# Side-chain swaps in a minibinder against a PepSY-like domain protein

The target is a beta-lactamase-inhibitor-like PepSY-like domain-containing protein from Saprospiraceae.

Target sequence: MQDFFVPNDILRVFRGLYPNVDLCQVEWSWEVPGKIYEADFELNGHEYEVEITVTGHHLLTEIEGPEAPKSVRDVLAELYPDHSVDACTWVHYSNGDLSFEFELTSAKDGREFEVHLREDGQFLLEGIDL

Starting minibinder sequence: MSEDKRKAFKILRKQIAIKRAPNKNSKKIQEEIQEIEKIFEELLESEDDNADLIFELIEKLAQ

Here is the predicted structure of the unmutated complex.
Amino acid sequence: MQDFFVPNDILRVFRGLYPNVDLCQVEWSWEVPGKIYEADFELNGHEYEVEITVTGHHLLTEIEGPEAPKSVRDVLAELYPDHSVDACTWVHYSNGDLSFEFELTSAKDGREFEVHLREDGQFLLEGIDL
Amino acid sequence: MSEDKRKAFKILRKQIAIKRAPNKNSKKIQEEIQEIEKIFEELLESEDDNADLIFELIEKLAQ
Repeated sequence: MQDFFVPNDILRVFRGLYPNVDLCQVEWSWEVPGKIYEADFELNGHEYEVEITVTGHHLLTEIEGPEAPKSVRDVLAELYPDHSVDACTWVHYSNGDLSFEFELTSAKDGREFEVHLREDGQFLLEGIDL
Repeated sequence: MSEDKRKAFKILRKQIAIKRAPNKNSKKIQEEIQEIEKIFEELLESEDDNADLIFELIEKLAQ
């Protein structure tokens, strides 16, 4: 098993984002080999996935576990009334933007797909071709 | 498409979508996003291995 090396510059970026997370509890890997690091950890019972480029740019943090705000859930239910919500992921972007990634299953035909909504409920994209 | 390209592509698509949405961006930034979106559409149709270009666009949008 190969040791995974994380340069100090990348660790410094991570520490700036999550100063209270014990680095010993963080699992590092490649999201995109040679290009984008991934840091995985648990905080307050939720799974965090942090993506940082090799040049030290934080791209986004995905948080799985928390329920989306009611305002966003109401928009989702209006757009997809005959669907079950299988999962919700909070997506925090480096510029402060926030979106929500929902995994849905259609009650009509069992199709599974992802829908991304902006924090204010605006439709961003749909990932049918997974 | 390679798994690495697919993952990079999904990240780029997400970044474009969040920034293209109506927001407070300056005219210069909006023009830059429109240019990147045009390149993205061309990459979506391409069969070439263009992972390095996709990464460059991700870096540009991350700033």

Every structure and every effect on binding described here comes from a computer model's assessment of the interface, not from measurement.

## Helix 1, its adjoining loop and helix 3

What does K10M do in the binder's helix 1? The swap is predicted to be neutral, and the starting design stays. Lys10 only grazes the target's Leu130, and methionine finds no lasting partner, so there appears to be little to lose or gain.

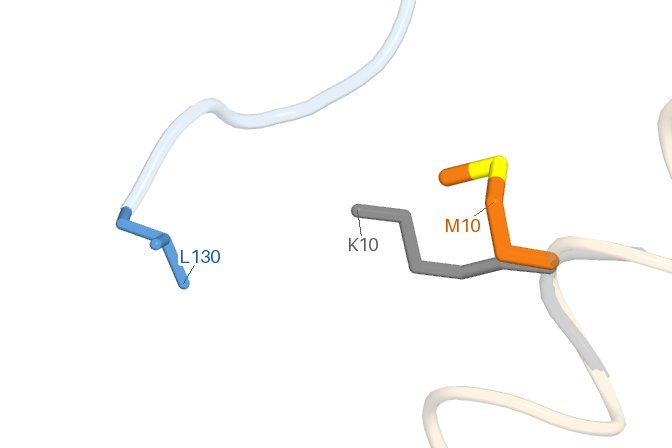
K10M beside target Leu130, with the old side chain in gray, the new one in orange and the target in blue. In every panel, a dashed line is a polar contact in that particular model; the discussion ignores those that don't recur across predictions.

How does F55H, in helix 3, fare? This mutant is a far poorer predicted binder and is dropped. Phe55 rests against the target's Lys35, Ile36 and Thr53. With histidine, the binder cannot be placed reliably, so its new contacts are unknown. A polar ring may be a poor match for the nonpolar parts of those side chains.

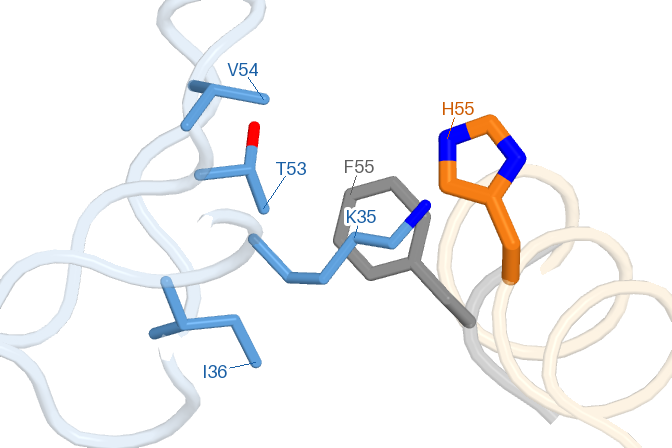
F55H laid onto the earlier design's pose, with target Lys35, Ile36, Thr53 and Val54.

What follows from Q15I in helix 1? Predicted binding hardly moves, and the swap is not kept. Gln15 hydrogen-bonds to the backbone of target Leu59, while isoleucine cannot and merely brushes Leu59 and Tyr93. Elsewhere, binder Ile11 reaches target Glu31 and binder Gln63 leaves target His57. The hydrogen bond seems dispensable.

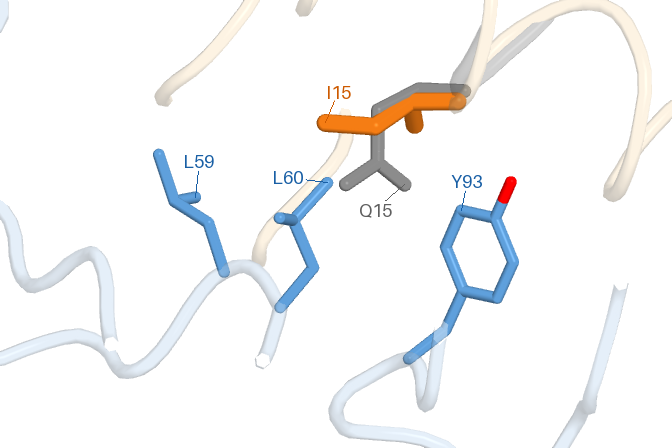
Q15I with target Leu59, Leu60 and Tyr93.

What if the loop after helix 1 takes P22K and N23I together? The pair is expected to hurt and is set aside. The backbone of Pro22 hydrogen-bonds to target Arg118, which Asn23 just reaches, but the mutant's placement is too uncertain to read. Proline's rigidity may hold the loop in a useful shape, although either swap could be responsible.

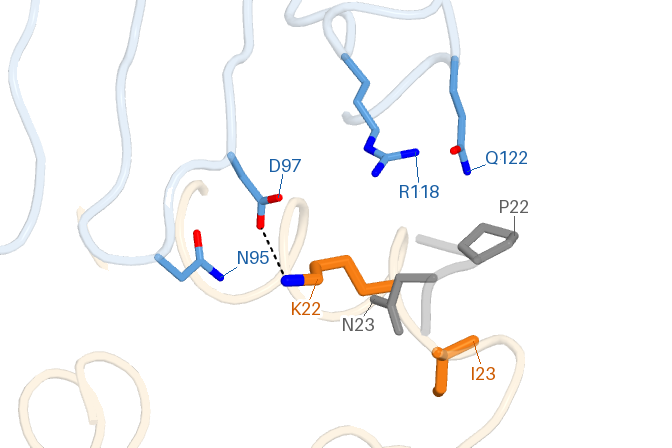
P22K and N23I with target Asn95, Asp97, Arg118 and Gln122.

How do A51L and F55V work together in helix 3? They give a far better predicted binder, which becomes the best design so far. Ala51 has no stable contact, whereas Leu51 reaches target Val32. Val55 stays against target Lys35 but lacks phenylalanine's contacts with Ile36 and Thr53.

Further away, binder Arg6 meets target Leu130, binder Ala17 meets Leu125, and the backbone of binder Ala62 bonds to Ser94, while target His57 loses its links to binder Glu59 and Gln63. Redistributing nonpolar bulk along the helix may seat the binder better, but neither swap can take the credit alone.

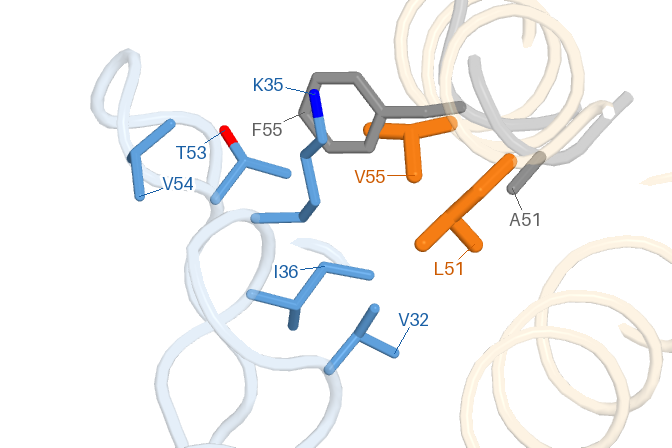
A51L and F55V with target Val32, Lys35, Ile36 and Thr53.

## The target strands around Val32 and Leu59

With Leu51 and Val55 in place, what does K7N do in helix 1? It is predicted to be tolerated, with no gain to carry forward. Like lysine, asparagine lies against target Glu31, and it adds a hydrogen bond to that residue's backbone. The new bond may only repay the cost of taking polar groups out of water.

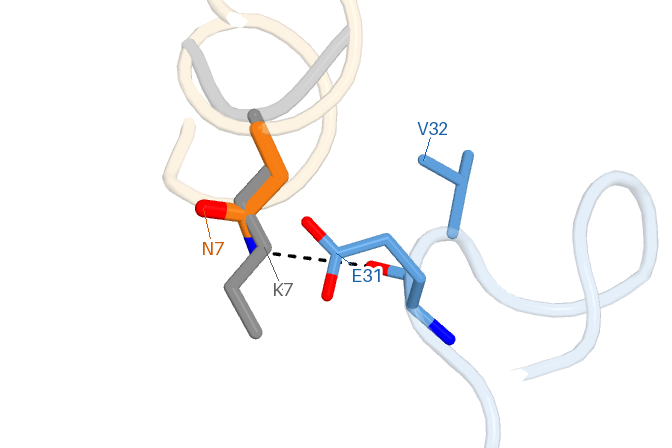
K7N with target Glu31 and Val32.

What comes of shortening a helix 3 side chain with I58A? The swap is predicted to be advantageous and joins the best design so far. Alanine keeps isoleucine's contact with target Leu59. Binder Ile11 now settles against target Leu59 and Leu60, and binder Arg13 against Leu130, though binder Gln15 loses its hydrogen bond. Less bulk on helix 3 may let helix 1 fit more closely.

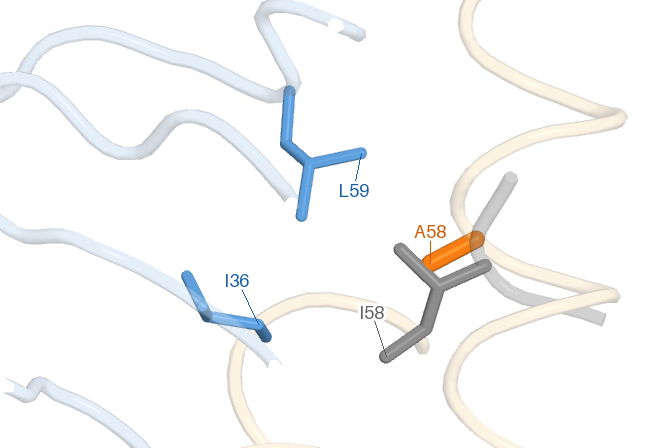
I58A with target Ile36 and Leu59.

How does helix 3 respond to L51Y? The mutant is a much poorer predicted binder, so leucine stays. In the best design so far, Leu51 touches target Val32 and Lys35, while tyrosine keeps only Val32. Binder Lys10 also loses a salt bridge to target Asp129, and binder Ile11 parts from target Glu51 and Leu59. The large ring may shift the binder enough to disturb helix 1.

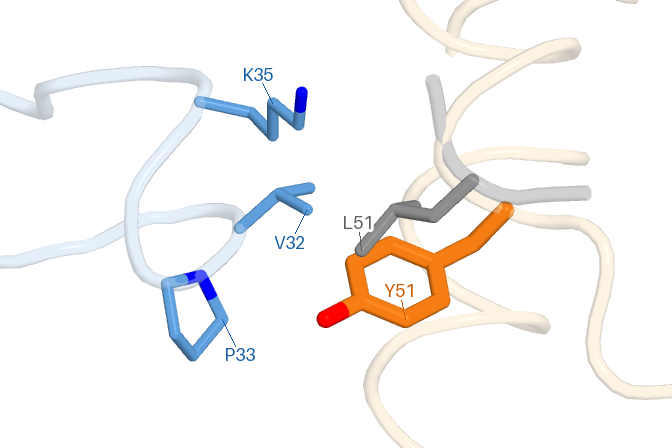
L51Y with target Val32, Pro33 and Lys35.

## The target loops around Leu130 and Asn95

Does M1I, at the binder's N-terminus, make a difference? It is expected neither to help nor to hurt, and is not kept. Met1 makes only glancing contact with target Leu130 and isoleucine makes none that lasts, which suggests a peripheral position.

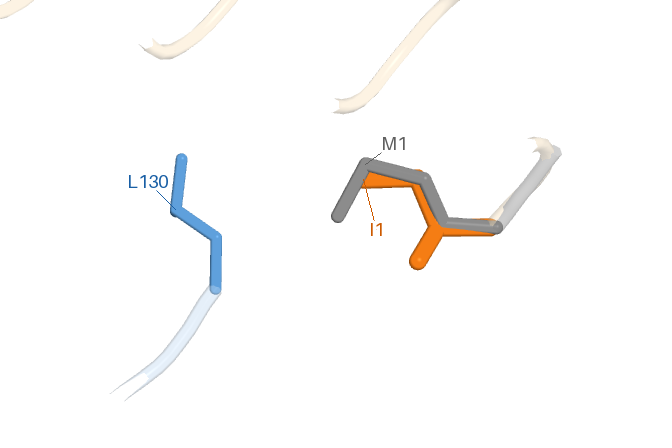
M1I near target Leu130.

What happens when L44R puts a charge on helix 2? Predicted binding is about the same, and Leu44 remains. Leucine skims target Leu130, while arginine has no steady partner. Binder Gln15 regains its bond to target Leu59, and binder Arg6, Ile11 and Ala17 lose contacts with target Leu130, Leu60 and Leu124, respectively. The contacts do not explain why these losses cost so little.

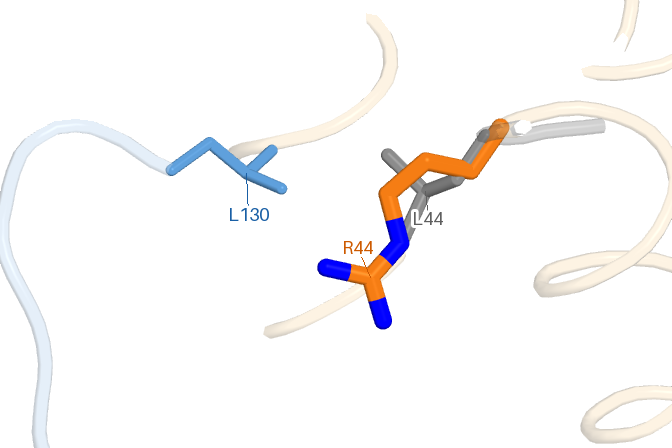
L44R near target Leu130.

And K19L, near the end of helix 1? This swap is predicted to be tolerated but is not adopted. Lysine and leucine alike only brush target Asn95, so the position seems to contribute little. Binder Lys24 gains a salt bridge to target Asp97, and binder Gln15 slips away from target Tyr93.

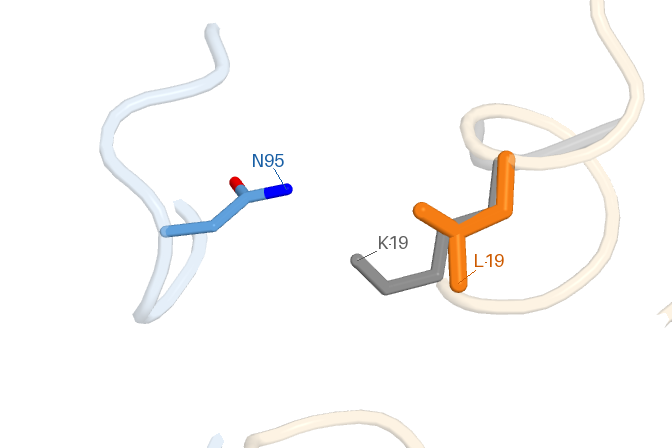
K19L beside target Asn95.

What is the effect of pairing I33F in helix 2 with A62S in helix 3? Together they are predicted to be damaging, and neither is kept. Residue 33 has no stable target contact in either form. Ser62 retains alanine's contact with target Leu59 and its backbone hydrogen bond to Ser94. The contacts do not account for the decline, and the two swaps cannot be judged separately.

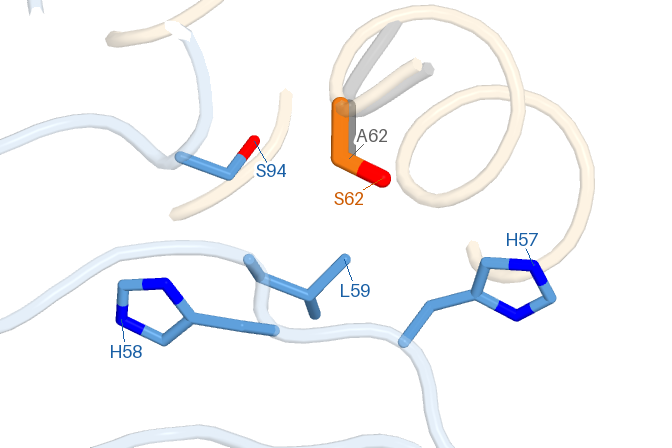
A62S with target His57, His58, Leu59 and Ser94.

How does K10R, which preserves the charge in helix 1, compare? The mutant is about as good a predicted binder, so lysine stays. Arginine keeps the salt bridge that Lys10 now makes with target Asp129, adds another to Glu101 and leans on Leu130. Binder Arg13 also pairs with target Glu114, while binder Gln15 leaves Tyr93. As K10M also suggests, this position seems permissive, and extra salt bridges need not improve a prediction.

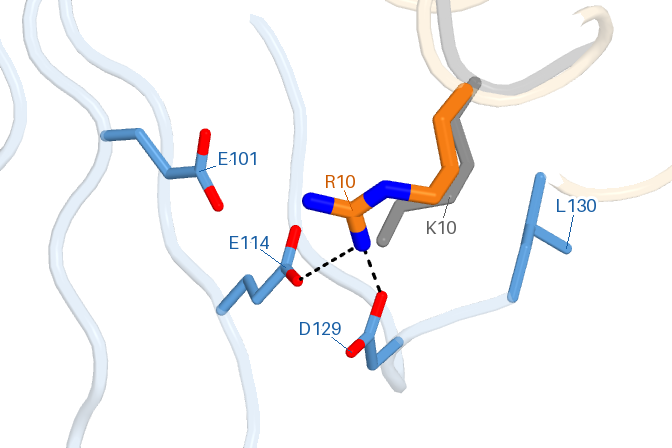
K10R with target Glu101, Glu114, Asp129 and Leu130.

## Helices 1 and 3 across the target's strands and loops

What do D4I in helix 1 and A21G in the following loop do together? They are predicted to be neutral and are left out. Ile4 sits on target Pro33 as aspartate does, and glycine gives up alanine's faint contacts with target Arg118, Gln122 and Leu124. Binder Ile11 loses its packing, while binder Lys14, Gln15 and Arg20 gain contacts, so the changes may offset one another.

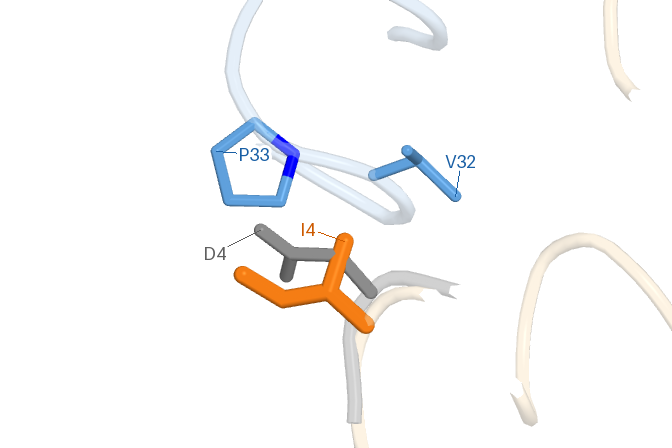
D4I with target Val32 and Pro33.

What does A58F bring to helix 3? It is expected to hurt badly, and Ala58 is retained. Phenylalanine reaches target Ile36 as well as Leu59, but the contacts of helix 1 rearrange. Binder Lys10 and Lys14 gain packing, whereas binder Arg6 and Arg13 lose contacts with target Leu130 and binder Ala17 leaves Leu124. Alanine ranks above isoleucine here and far above phenylalanine, which suggests that room is limited.

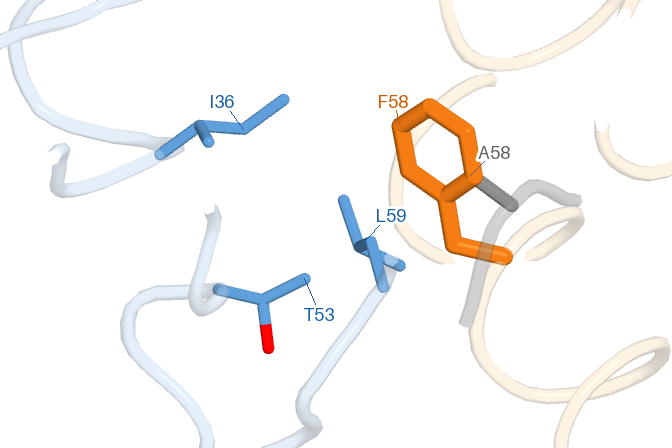
A58F with target Ile36, Thr53 and Leu59.

Where does a mutant with K14Q in helix 1 and L51P in helix 3 stand? It is a far poorer predicted binder and is discarded. Lys14 forms salt bridges with target Glu62 and Glu101 and lies against Tyr93 and His116, while neutral glutamine keeps only His116. Pro51 still touches target Val32 but not Lys35, and binder Lys10 switches from target Asp129 to Glu101 and Glu114. The lost charge and proline's tendency to distort helices are both plausible causes, and this mutant cannot separate them.

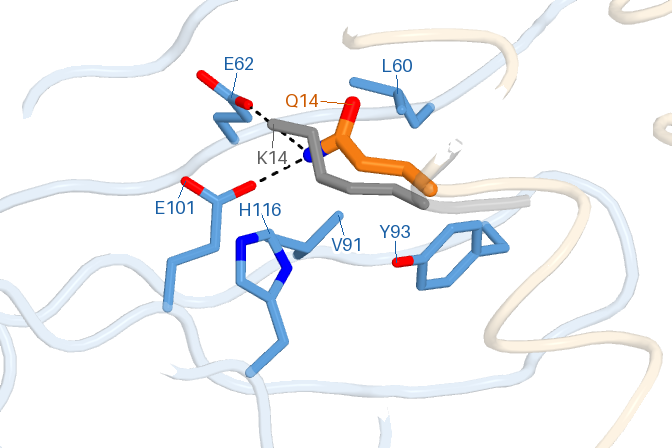
K14Q with target Glu62, Tyr93, Glu101 and His116.

How does F9L in helix 1 turn out? It is expected to help and is carried forward. Phe9 presses on target Leu130, which leucine only just reaches. Binder Lys10 now lies against Leu130, binder Arg13 forms a salt bridge with target Glu114, and binder Lys14 meets target Leu60, although binder Gln15 leaves Tyr93. The smaller side chain may give its neighbours room to engage the target.

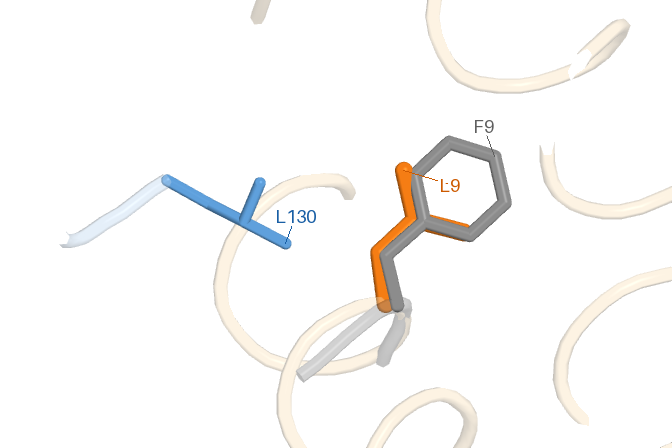
F9L beside target Leu130.

## The interface as a whole

The best design overall carries F9L, A51L, F55V and I58A. It is a far better predicted binder than the start, and its interface is modelled with confidence.

Final sequence: MSEDKRKALKILRKQIAIKRAPNKNSKKIQEEIQEIEKIFEELLESEDDNLDLIVELAEKLAQ

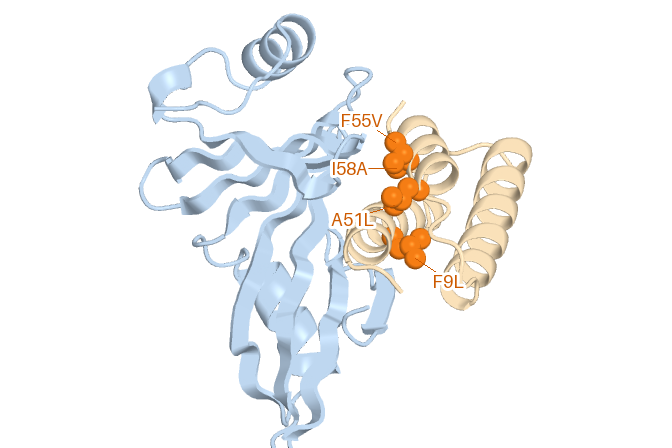
The final complex, with the target in pale blue, the binder in pale orange and the side chains from F9L, A51L, F55V and I58A as orange spheres.

On binder helix 1, the predictions favor a mix of positive and nonpolar side chains. Lys14 pairs with target Glu62 and Glu101, and Arg13 with target Glu114. Binder Ile11 covers target Leu59 and Leu60, Ala17 meets target Leu124 and Leu125, and Ile18 lies by target Tyr93 and Arg118. Just beyond the helix, the backbone of Pro22 bonds to target Arg118. These roles rest mainly on modelled contacts, since none of these residues is swapped alone. Leucine is preferred to phenylalanine at position 9, while positions 7, 10, 15 and 19 accept the alternatives tried.

On binder helix 3, the predictions favor nonpolar side chains of modest size: leucine at 51 against target Val32, together with valine at 55 against target Lys35 and Ile36, and alanine at 58 against target Leu59. Polar contacts flank them, with binder Asp52 pairing with target Lys35 and binder Glu59 hydrogen-bonding to target Thr53, Thr55 and His57.

The swaps to avoid are tyrosine at 51, histidine at 55 and phenylalanine at 58. The pairs K14Q with L51P, P22K with N23I, and I33F with A62S are also disfavored. Overall, the predictions favor side chains that let helices 1 and 3 sit on the target together, even where a larger residue would touch more of it.